Designing a nanobody against a Vibrio nuclease-like protein

The target is a Vibrio protein containing a Phage-Barnase-EndoU-ColicinE5/D-RelE like nuclease 2 domain, and the sequence here may cover only that domain.

Target sequence: MVVHAKELDNQETWSDIGLITLKQTPREHWSPAPEILKQADCVEVAIEMVKEAFSVGDNDPHRLDTVVGEVCLRHCDIHHIVEKRIHARERYASYAYSAVIDPFEVWRTMYDNGDHAFSFISLFDAKYQLVVKVRVWDEHVLWNFFHCETKSANKHRKGTLIFTRY

Starting nanobody (VHH): QVQLQESGGGLVQAGGSLRLSCAASGSSLRNSKMGWYRQAPGKEREFVATILGNVLTYYADSVKGRFTISRDNAKNTVYLQMNSLKPEDTAVYYCAVIRPGGRFRESDVDYWGQGTQVTVSS

Backbone model:
């Protein structure tokens, strides 16, 4: 894994550029929520659930077209995403698929070493939202996703707004 | 500019099947949310099915288990397989491109096709 550089301090946030909170967004712009999936009994089943939700098949990496171009999903990153069983992130794999190919917002966050990453942010008609993290290396790599309550998703709205539906 | 062309409509006996196709031109729709809507005589246009990417599908309750939406990105085409057809399925069926994040309303549709008539006789 790459040694993490630190995010640059004091990057602009959604509020600095005059956006409203996600919760304040008119409901007509909220997307239908996918199903929340059943928690897997073990990491191997969790991996297969994520692979199924993304239609990975035998591909490694699996490639997705997104608003930031092609994004790669590698088997090793799927393992990383689901390995901590207490989080059971596979339950939200369909949310993650929807968030990466049909995001509400995408933000570019800069790091002190000159690298950047993209945060894909959902706005589902549901209690929870999905944040998908894409790191920029030789390729764009989907390396993590996690759910959070709608209010908590606002903290990921920082850096440069690359894409918005609203 | 996107143009949508439906085909595959016609007359069929109750219990029969039809497959509708919707060919898109003007741009690639690979990641677009696509859908099928229908309008029976004297009624408002109603949602039938949507597909996001190749995997996330949603169906109106009235067609669940009988209809299947799918797409072939190489052909830039969306399909609606309609099985176990009933007279109440009689309508003009419209292919649609739905705006990013769109729900199931007509106002969420960016582009409509011309429509194709499906008639189910008893």
């Amino acid at each position: 894994m790459v040694v993490h550089a630190k995010e640059l301090d004091n990057q602009e946030t959604w509020s600095d550029i005059g956006l409203i909170t996600l919760k304040q967004t008119p409901r007509e712009h909220w997307s239908p929520a996918p199903e929340i999936l059943k928690q897997a009994d073990c990491v191997e089943v969790a991996i297969e659930m994520v692979k199924e939700a993304f239609s990975v098949g035998d591909n490694d990496p699996h490639r997705l077209d997104t608003v930031v171009g092609e994004v790669c999903l590698r088997h090793c990153d799927i393992h990383h995403i689901v390995e901590k069983r207490i989080h059971a992130r596979e339950r939200y794999a369909s949310y993650a698929y929807s968030a990466v190919i049909d995001p509400f917002e995408v933000w570019r966050t800069m790091y002190d070493n000159g690298d950047h990453a993209f945060s894909f942010i959902s706005l589902f008609d549901a209690k929870y939202q999905l944040v998908v993290k894409v790191r920029v290396w030789d390729e764009h790599v989907l390396w993590n996703f996690f759910h959070c309550e709608t209010k908590s998703a606002n903290k990921h709205r920082k850096g440069t707004l690359i894409f918005t539906r609203y | 500019q996107v143009q949508l062309q439906e085909s595959g409509g016609g007359l069929v006996q109750a219990g029969g099947s039809l497959r509708l196709s919707c060919a898109a031109s003007g741009s690639s729709l690979r990641n677009s949310k696509m859908g099928w809507y229908r309008q029976a005589p004297g009624k408002e246009r109603e949602f039938v099915a949507t597909i996001l990417g190749n995997v996330l599908t949603y169906y109106a309750d009235s067609v669940k288990g009988r209809f299947t939406i799918s797409r072939d990105n190489a052909k830039n085409t969306v399909y609606l397989q309609m099985n176990s057809l009933k007279p109440e399925d009689t309508a003009v069926y419209y292919c649609a491109v739905i705006r990013p994040g769109g729900r199931f309303r007509e106002s969420d549709v960016d582009y409509w096709g011309q429509g194709t008539q499906v008639t189910v006789s008893s």

The site combines a helical stretch, including target Tyr97, Ser98 and Ile101, with strand residues such as Asp65 and loops around Pro32, Asp102 and Arg165. The nanobody meets it with its three binding loops, CDR1, CDR2 and CDR3. Numbering runs sequentially along each chain, without an antibody scheme.

Every structure and binding effect described here is predicted by computation, not measured. Each design is compared with the current lead, initially the starting nanobody. All replacements are in the binder.

What happens when Val55 to Leu is made in CDR2?

Prediction: The replacement is computed to be unfavorable. Valine rests against target Tyr97, whereas the leucine design has no reliable pose. The longer side chain may fit poorly beside that ring.

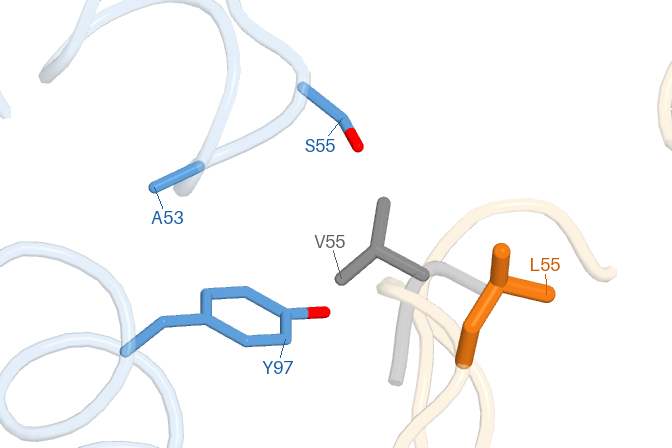
Val55 to Leu near target Ser55 and Tyr97, with the old side chain gray, the new one orange and target residues blue. Throughout, dashed lines are the polar contacts of just the one model drawn; the description keeps to bonds found in a majority of the models.

How does Leu56 to Ile, next door, fare?

Prediction: The calculation disfavors it. Leucine lies against target Pro34, Tyr97 and Ser98, and with isoleucine the binder's placement becomes uncertain. The two are equally large and nonpolar, so branching nearer the backbone is a possible cause.

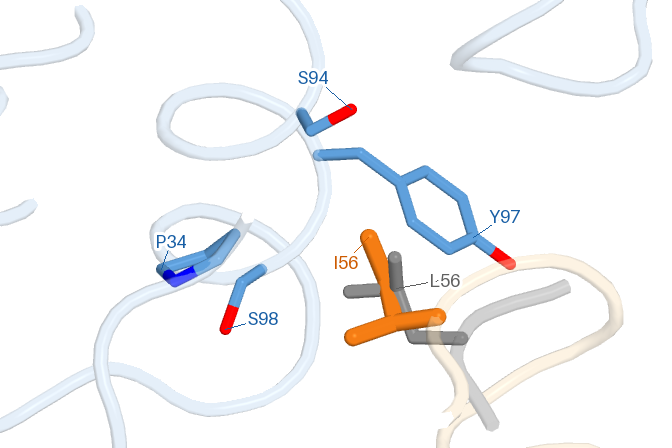
Leu56 to Ile with target Pro34, Tyr97 and Ser98.

What does Gly102 to Leu do in CDR3?

Prediction: This design is much less likely to bind, by the model. The glycine only grazes target Pro32, and no dependable complex emerges with leucine. Glycine may matter for the backbone shapes it allows or the room it leaves.

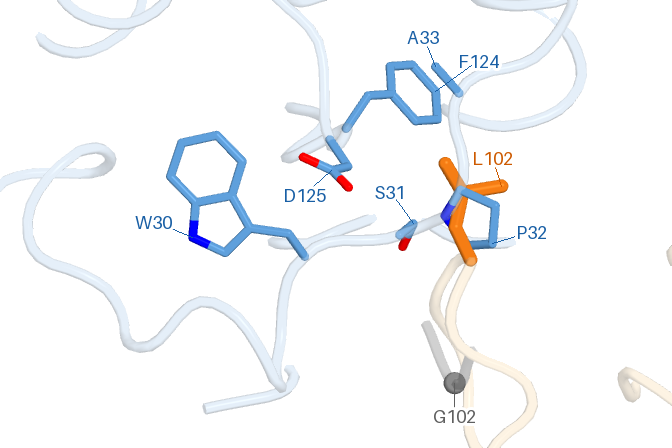
Gly102 to Leu, overlaid on the earlier pose, near target Ser31, Pro32 and Asp125.

What follows from Asn54 to Arg in CDR2?

Prediction: It is strongly disfavored by the calculation. Asn54 hydrogen-bonds to target Tyr97 through its backbone, which arginine could in principle also do. The variant nevertheless has no settled pose, and the contacts do not say why.

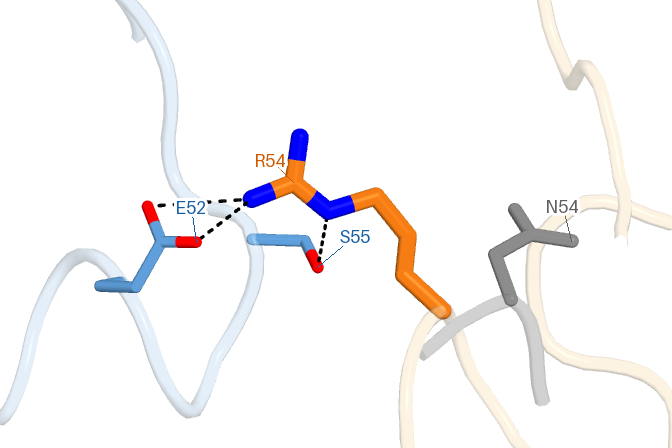
Asn54 to Arg near target Glu52 and Ser55.

How does Arg103 to Tyr in CDR3 compare?

Prediction: The change is computed to be highly favorable. Arginine forms a salt bridge with target Asp125, while tyrosine lies against target Ser31 and Pro32 and hydrogen-bonds to target Asp102. Binder Lys33 also gains a salt bridge with that aspartate, although binder Asn31 loses its hydrogen bond to the target Asp65 backbone. A ring with a polar tip seems to suit this mix of proline and polar groups. This design becomes the current lead.

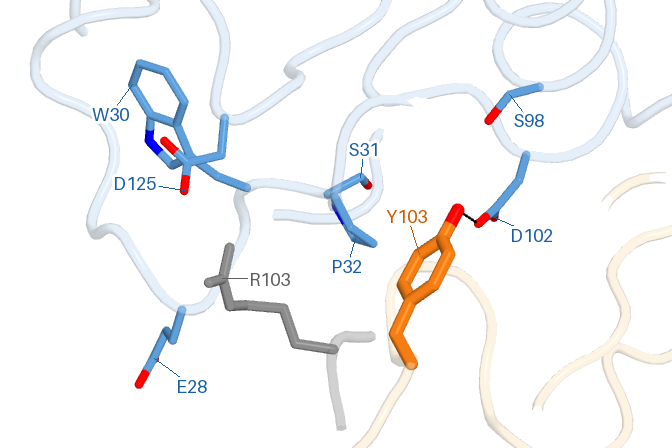
Arg103 to Tyr with target Ser31, Pro32, Asp102 and Asp125.

What if Gly101 to Thr is paired with Tyr103 to Asn?

Prediction: Together they are computed to be very unfavorable. In the lead, the Gly101 backbone hydrogen-bonds to target Asp102 and Arg165. Threonine might crowd that close approach, and asparagine lacks the tyrosine's packing surface. No trustworthy pose results, and the two effects cannot be separated.

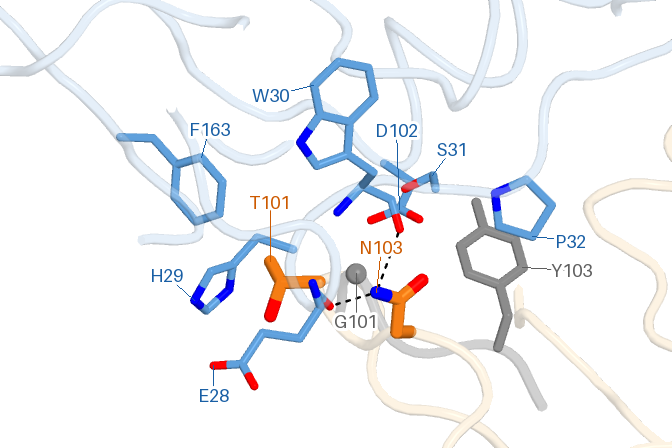
Gly101 to Thr and Tyr103 to Asn near target Ser31, Pro32 and Asp102.

What is the effect of Tyr103 to Phe?

Prediction: By the model, binding is less likely. Phenylalanine keeps the packing on target Ser31 and Pro32 but has no hydroxyl to offer target Asp102. That hydrogen bond therefore appears useful when a ring occupies this spot.

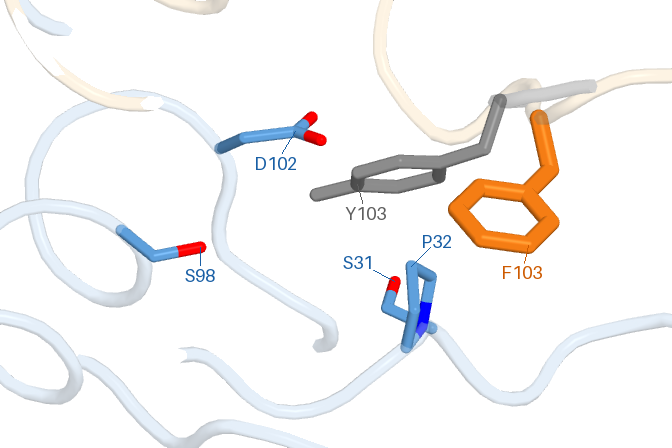
Tyr103 to Phe with target Ser31, Pro32 and Asp102.

How do Leu52 to Arg in CDR2 and Arg105 to Tyr in CDR3 fare together?

Prediction: The calculation strongly disfavors the pair. Leu52 nestles against target Ser98, Ile101 and Asp102, and Arg105 touches target Glu28. The variant cannot be placed reliably. A long, charged side chain may suit the leucine's site poorly, but either replacement could be responsible.

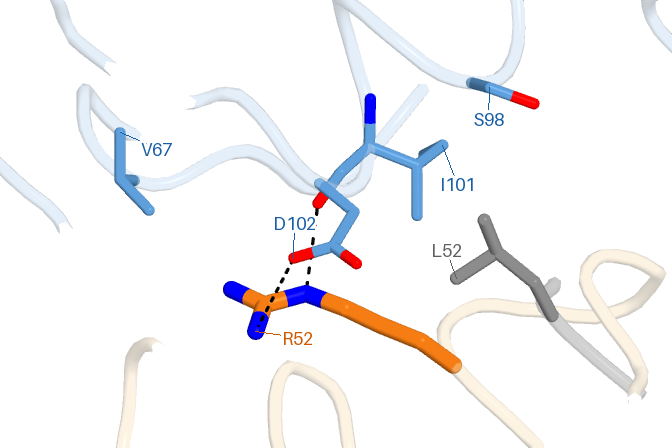
Leu52 to Arg near target Ser98, Ile101 and Asp102.

What about Leu52 to Tyr alone?

Prediction: This design is far less likely to bind, by the model. Leucine's packing at the end of the target helix gives way to an uncertain pose. The space probably suits a compact nonpolar side chain better than a bulky one.

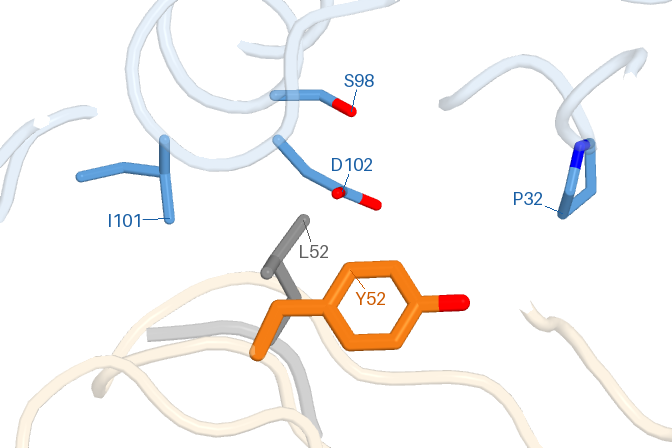
Leu52 to Tyr, overlaid on the earlier pose, with target Ser98, Ile101 and Asp102.

What comes of Arg30 to Glu in CDR1 with Gly101 to Leu?

Prediction: The combination is computed to be highly unfavorable. Glutamate puts a negative charge where arginine pairs with target Asp65, and leucine adds bulk where the Gly101 backbone meets target Asp102 and Arg165. Either could account for the lack of a credible pose.

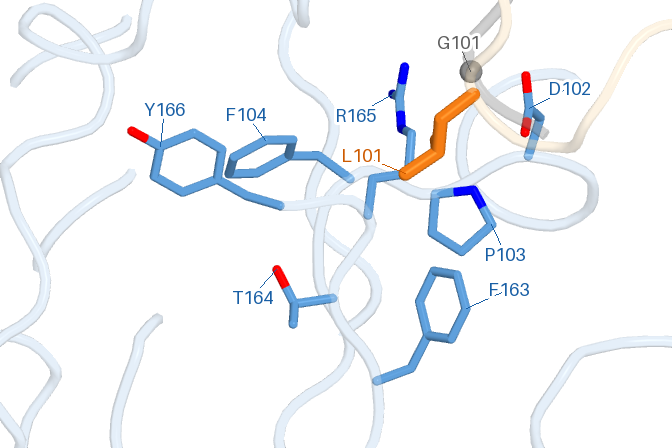
Gly101 to Leu, overlaid on the earlier pose, near target Asp102, Phe163 and Arg165.

What comes of Arg30 to Gly with Tyr103 to Leu?

Prediction: The calculation favors this pair, and the binder shifts on the target. Gly30 gives up the salt bridge with target Asp65 and makes no lasting contact. Leu103 trades the tyrosine's contacts with target Pro32 and Asp102 for packing on target His29, Arg165 and Tyr166, while still touching Ser31. Its nonpolar surface plausibly suits those rings and the arginine's hydrocarbon stem.

Binder Asn31 regains its hydrogen bond to the target Asp65 backbone, binder Arg99 bonds to the target Arg165 backbone, and binder Pro100 settles on target Val67. Meanwhile, binder Asn54 and Val55 let go of target Tyr97. Neither replacement can be credited alone, and both carry forward in what is now the current lead.

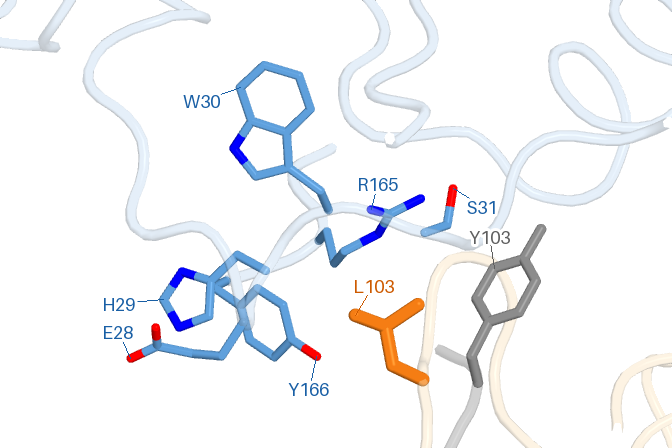
Tyr103 to Leu, with the old binder overlaid on the new pose, near target His29, Ser31, Arg165 and Tyr166.

How does the model treat Gly101 to Asp?

Prediction: Binding becomes much less likely. The glycine's backbone still bonds to target Asp102 and Arg165 in the lead, but the variant has no clear pose. Threonine, leucine and aspartate all appear in poorly placed designs, suggesting little room for a side chain, though only aspartate is tested alone.

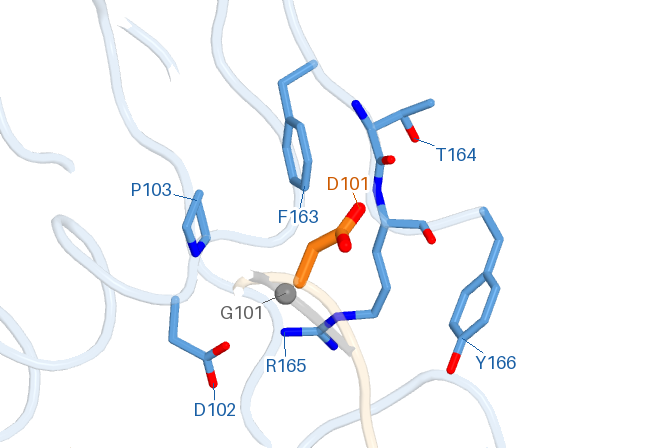
Gly101 to Asp, overlaid on the earlier pose, near target Asp102 and Arg165.

And Gly102 to Asp?

Prediction: This is computed to be very unfavorable. Binder Gly102 now just brushes target Asp102, and the variant yields no reliable complex. Charge repulsion is possible, but uncharged leucine also does badly here, so a need for glycine's smallness or flexibility explains both better.

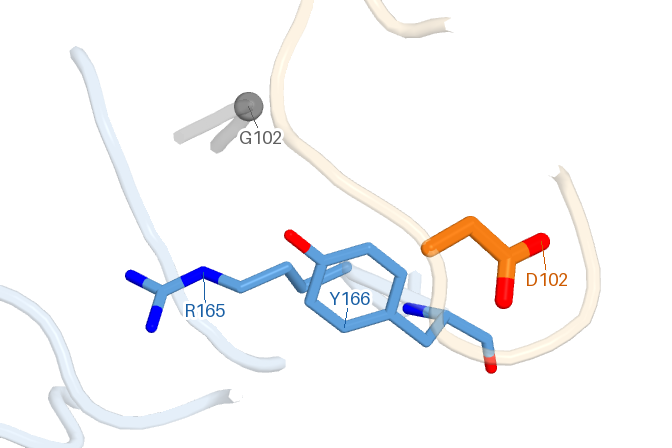
Gly102 to Asp, overlaid on the earlier pose, near target Arg165 and Tyr166.

What happens with Tyr58 to Arg in CDR2 plus Leu103 to Asn?

Prediction: The pair is heavily disfavored by the calculation. Tyr58 leans on target Pro32, and Leu103 on target His29, Ser31, Arg165 and Tyr166. Both packing groups become more polar and the pose is left in doubt, with the share of each unknown.

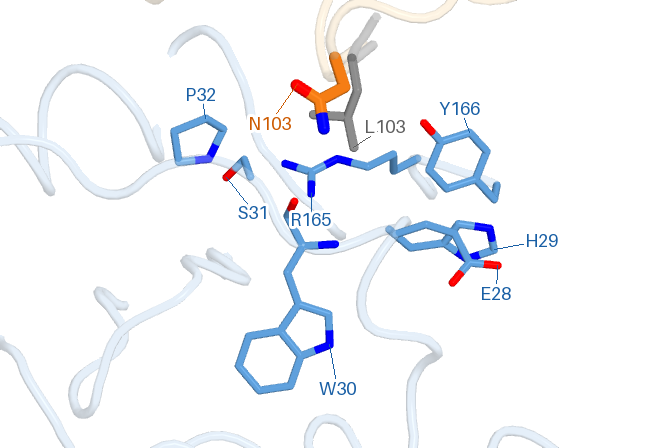
Leu103 to Asn, overlaid on the earlier pose, near target His29, Ser31, Arg165 and Tyr166.

What does Tyr58 to Ser do by itself?

Prediction: The model makes this design much less likely to bind. Aromatic rings pack well against proline, and serine is probably too small to cover target Pro32 as tyrosine does. No convincing pose remains.

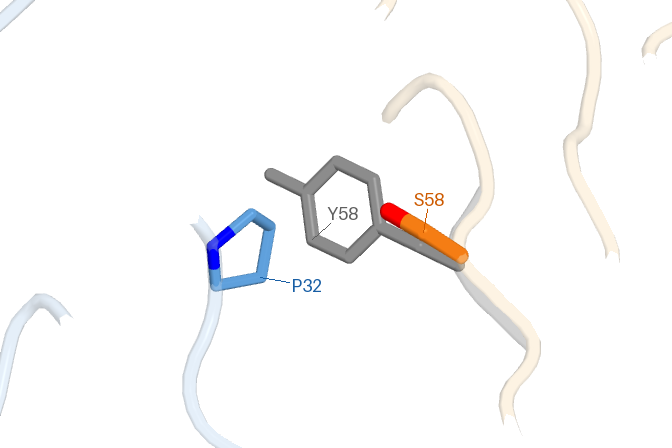
Tyr58 to Ser, overlaid on the earlier pose, beside target Pro32.

How does Asn54 to Gln compare?

Prediction: It is computed to be about neutral, and the lead keeps asparagine. Both amides only skim target Ser55, so the extra length appears to matter little. The arginine tried earlier is a larger change, made in a different pose.

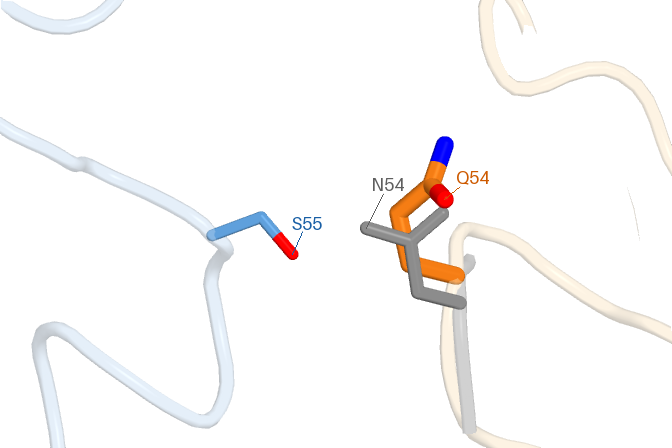
Asn54 to Gln beside target Ser55.

What follows from Pro100 to Leu in CDR3?

Prediction: The calculation strongly disfavors it. Leucine still touches target Val67, but binder Asn31 loses its bond to the target Asp65 backbone, and binder Leu103 leaves target Tyr166. Proline's rigidity may hold the loop in a shape that supports these other contacts.

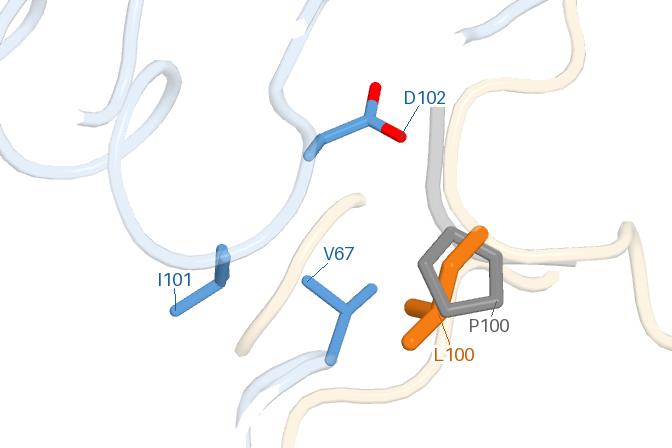
Pro100 to Leu with target Val67, Ile101 and Asp102.

How do Ser28 to Thr in CDR1 and Leu103 to Arg fare together?

Prediction: They are computed to be highly unfavorable. Neither residue at binder position 28 holds a contact. Arg103 moves to target Trp30 and Pro32 and forms the starting salt bridge with target Asp125 again.

The pose shifts, returning binder Asn54 and Val55 to target Tyr97 and adding a hydrogen bond from binder Tyr58 to the target Pro32 backbone. However, binder Arg99, Pro100 and Arg105 lose their contacts with target Arg165, Val67 and Tyr166, respectively. Arginine is the likelier cause, given its earlier comparison with tyrosine, but it is not isolated here.

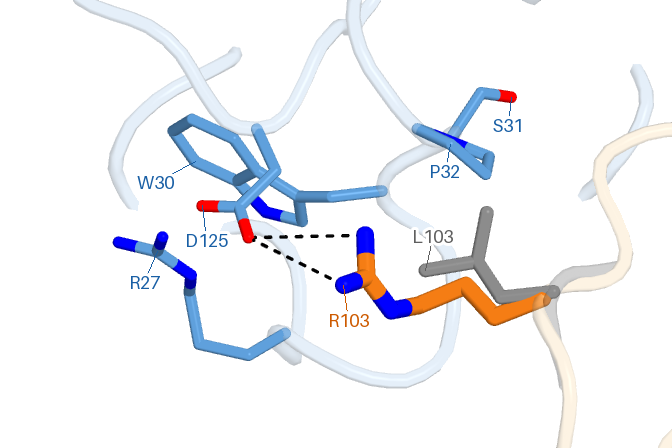
Leu103 to Arg, with the old binder overlaid on the new pose, near target Trp30, Pro32 and Asp125.

The best design overall differs from the start by Arg30 to Gly and Arg103 to Leu, the latter reached by way of tyrosine. It is computed to be far more favorable than the starting nanobody, and its interface is modelled with confidence.

Final sequence: QVQLQESGGGLVQAGGSLRLSCAASGSSLGNSKMGWYRQAPGKEREFVATILGNVLTYYADSVKGRFTISRDNAKNTVYLQMNSLKPEDTAVYYCAVIRPGGLFRESDVDYWGQGTQVTVSS

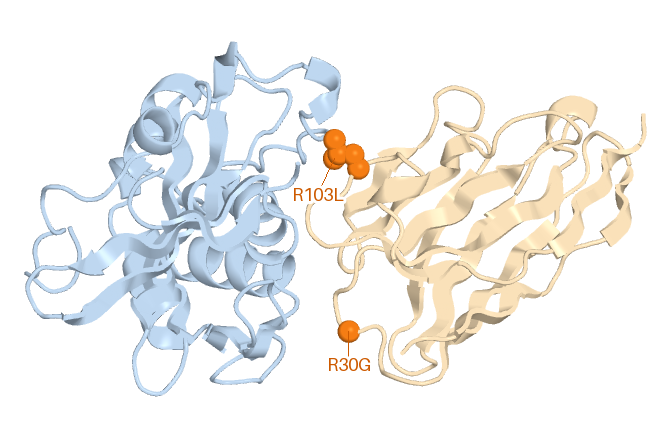
The final complex, with the target pale blue, the binder pale orange and side chains that differ from the start as orange spheres.

For this target, the predictions favor an uncharged packing residue at binder position 103: tyrosine reaching target Asp102 or, better still alongside Gly30, leucine against target His29, Ser31, Arg165 and Tyr166. They favor a CDR3 that keeps Pro100 on target Val67 and glycines at 101 and 102, with the Gly101 backbone bonding to target Asp102 and Arg165. In CDR2, they favor leucines at 52 and 56 against the target helix and the Tyr58 ring on target Pro32. Binder Phe104 and Arg105 add packing, while Asn31, Lys33 and Arg99 supply polar contacts, though none of these is tested alone.

The predictions argue against side chains at binder positions 101 and 102, extra bulk at 52, a small residue at 58, leucine at 100 and arginine at 103. In the starting pose, they also disfavor arginine at 54 and even conservative replacements at 55 and 56. Salt bridges to target Asp65 and Asp125 appear dispensable, since the best design has neither.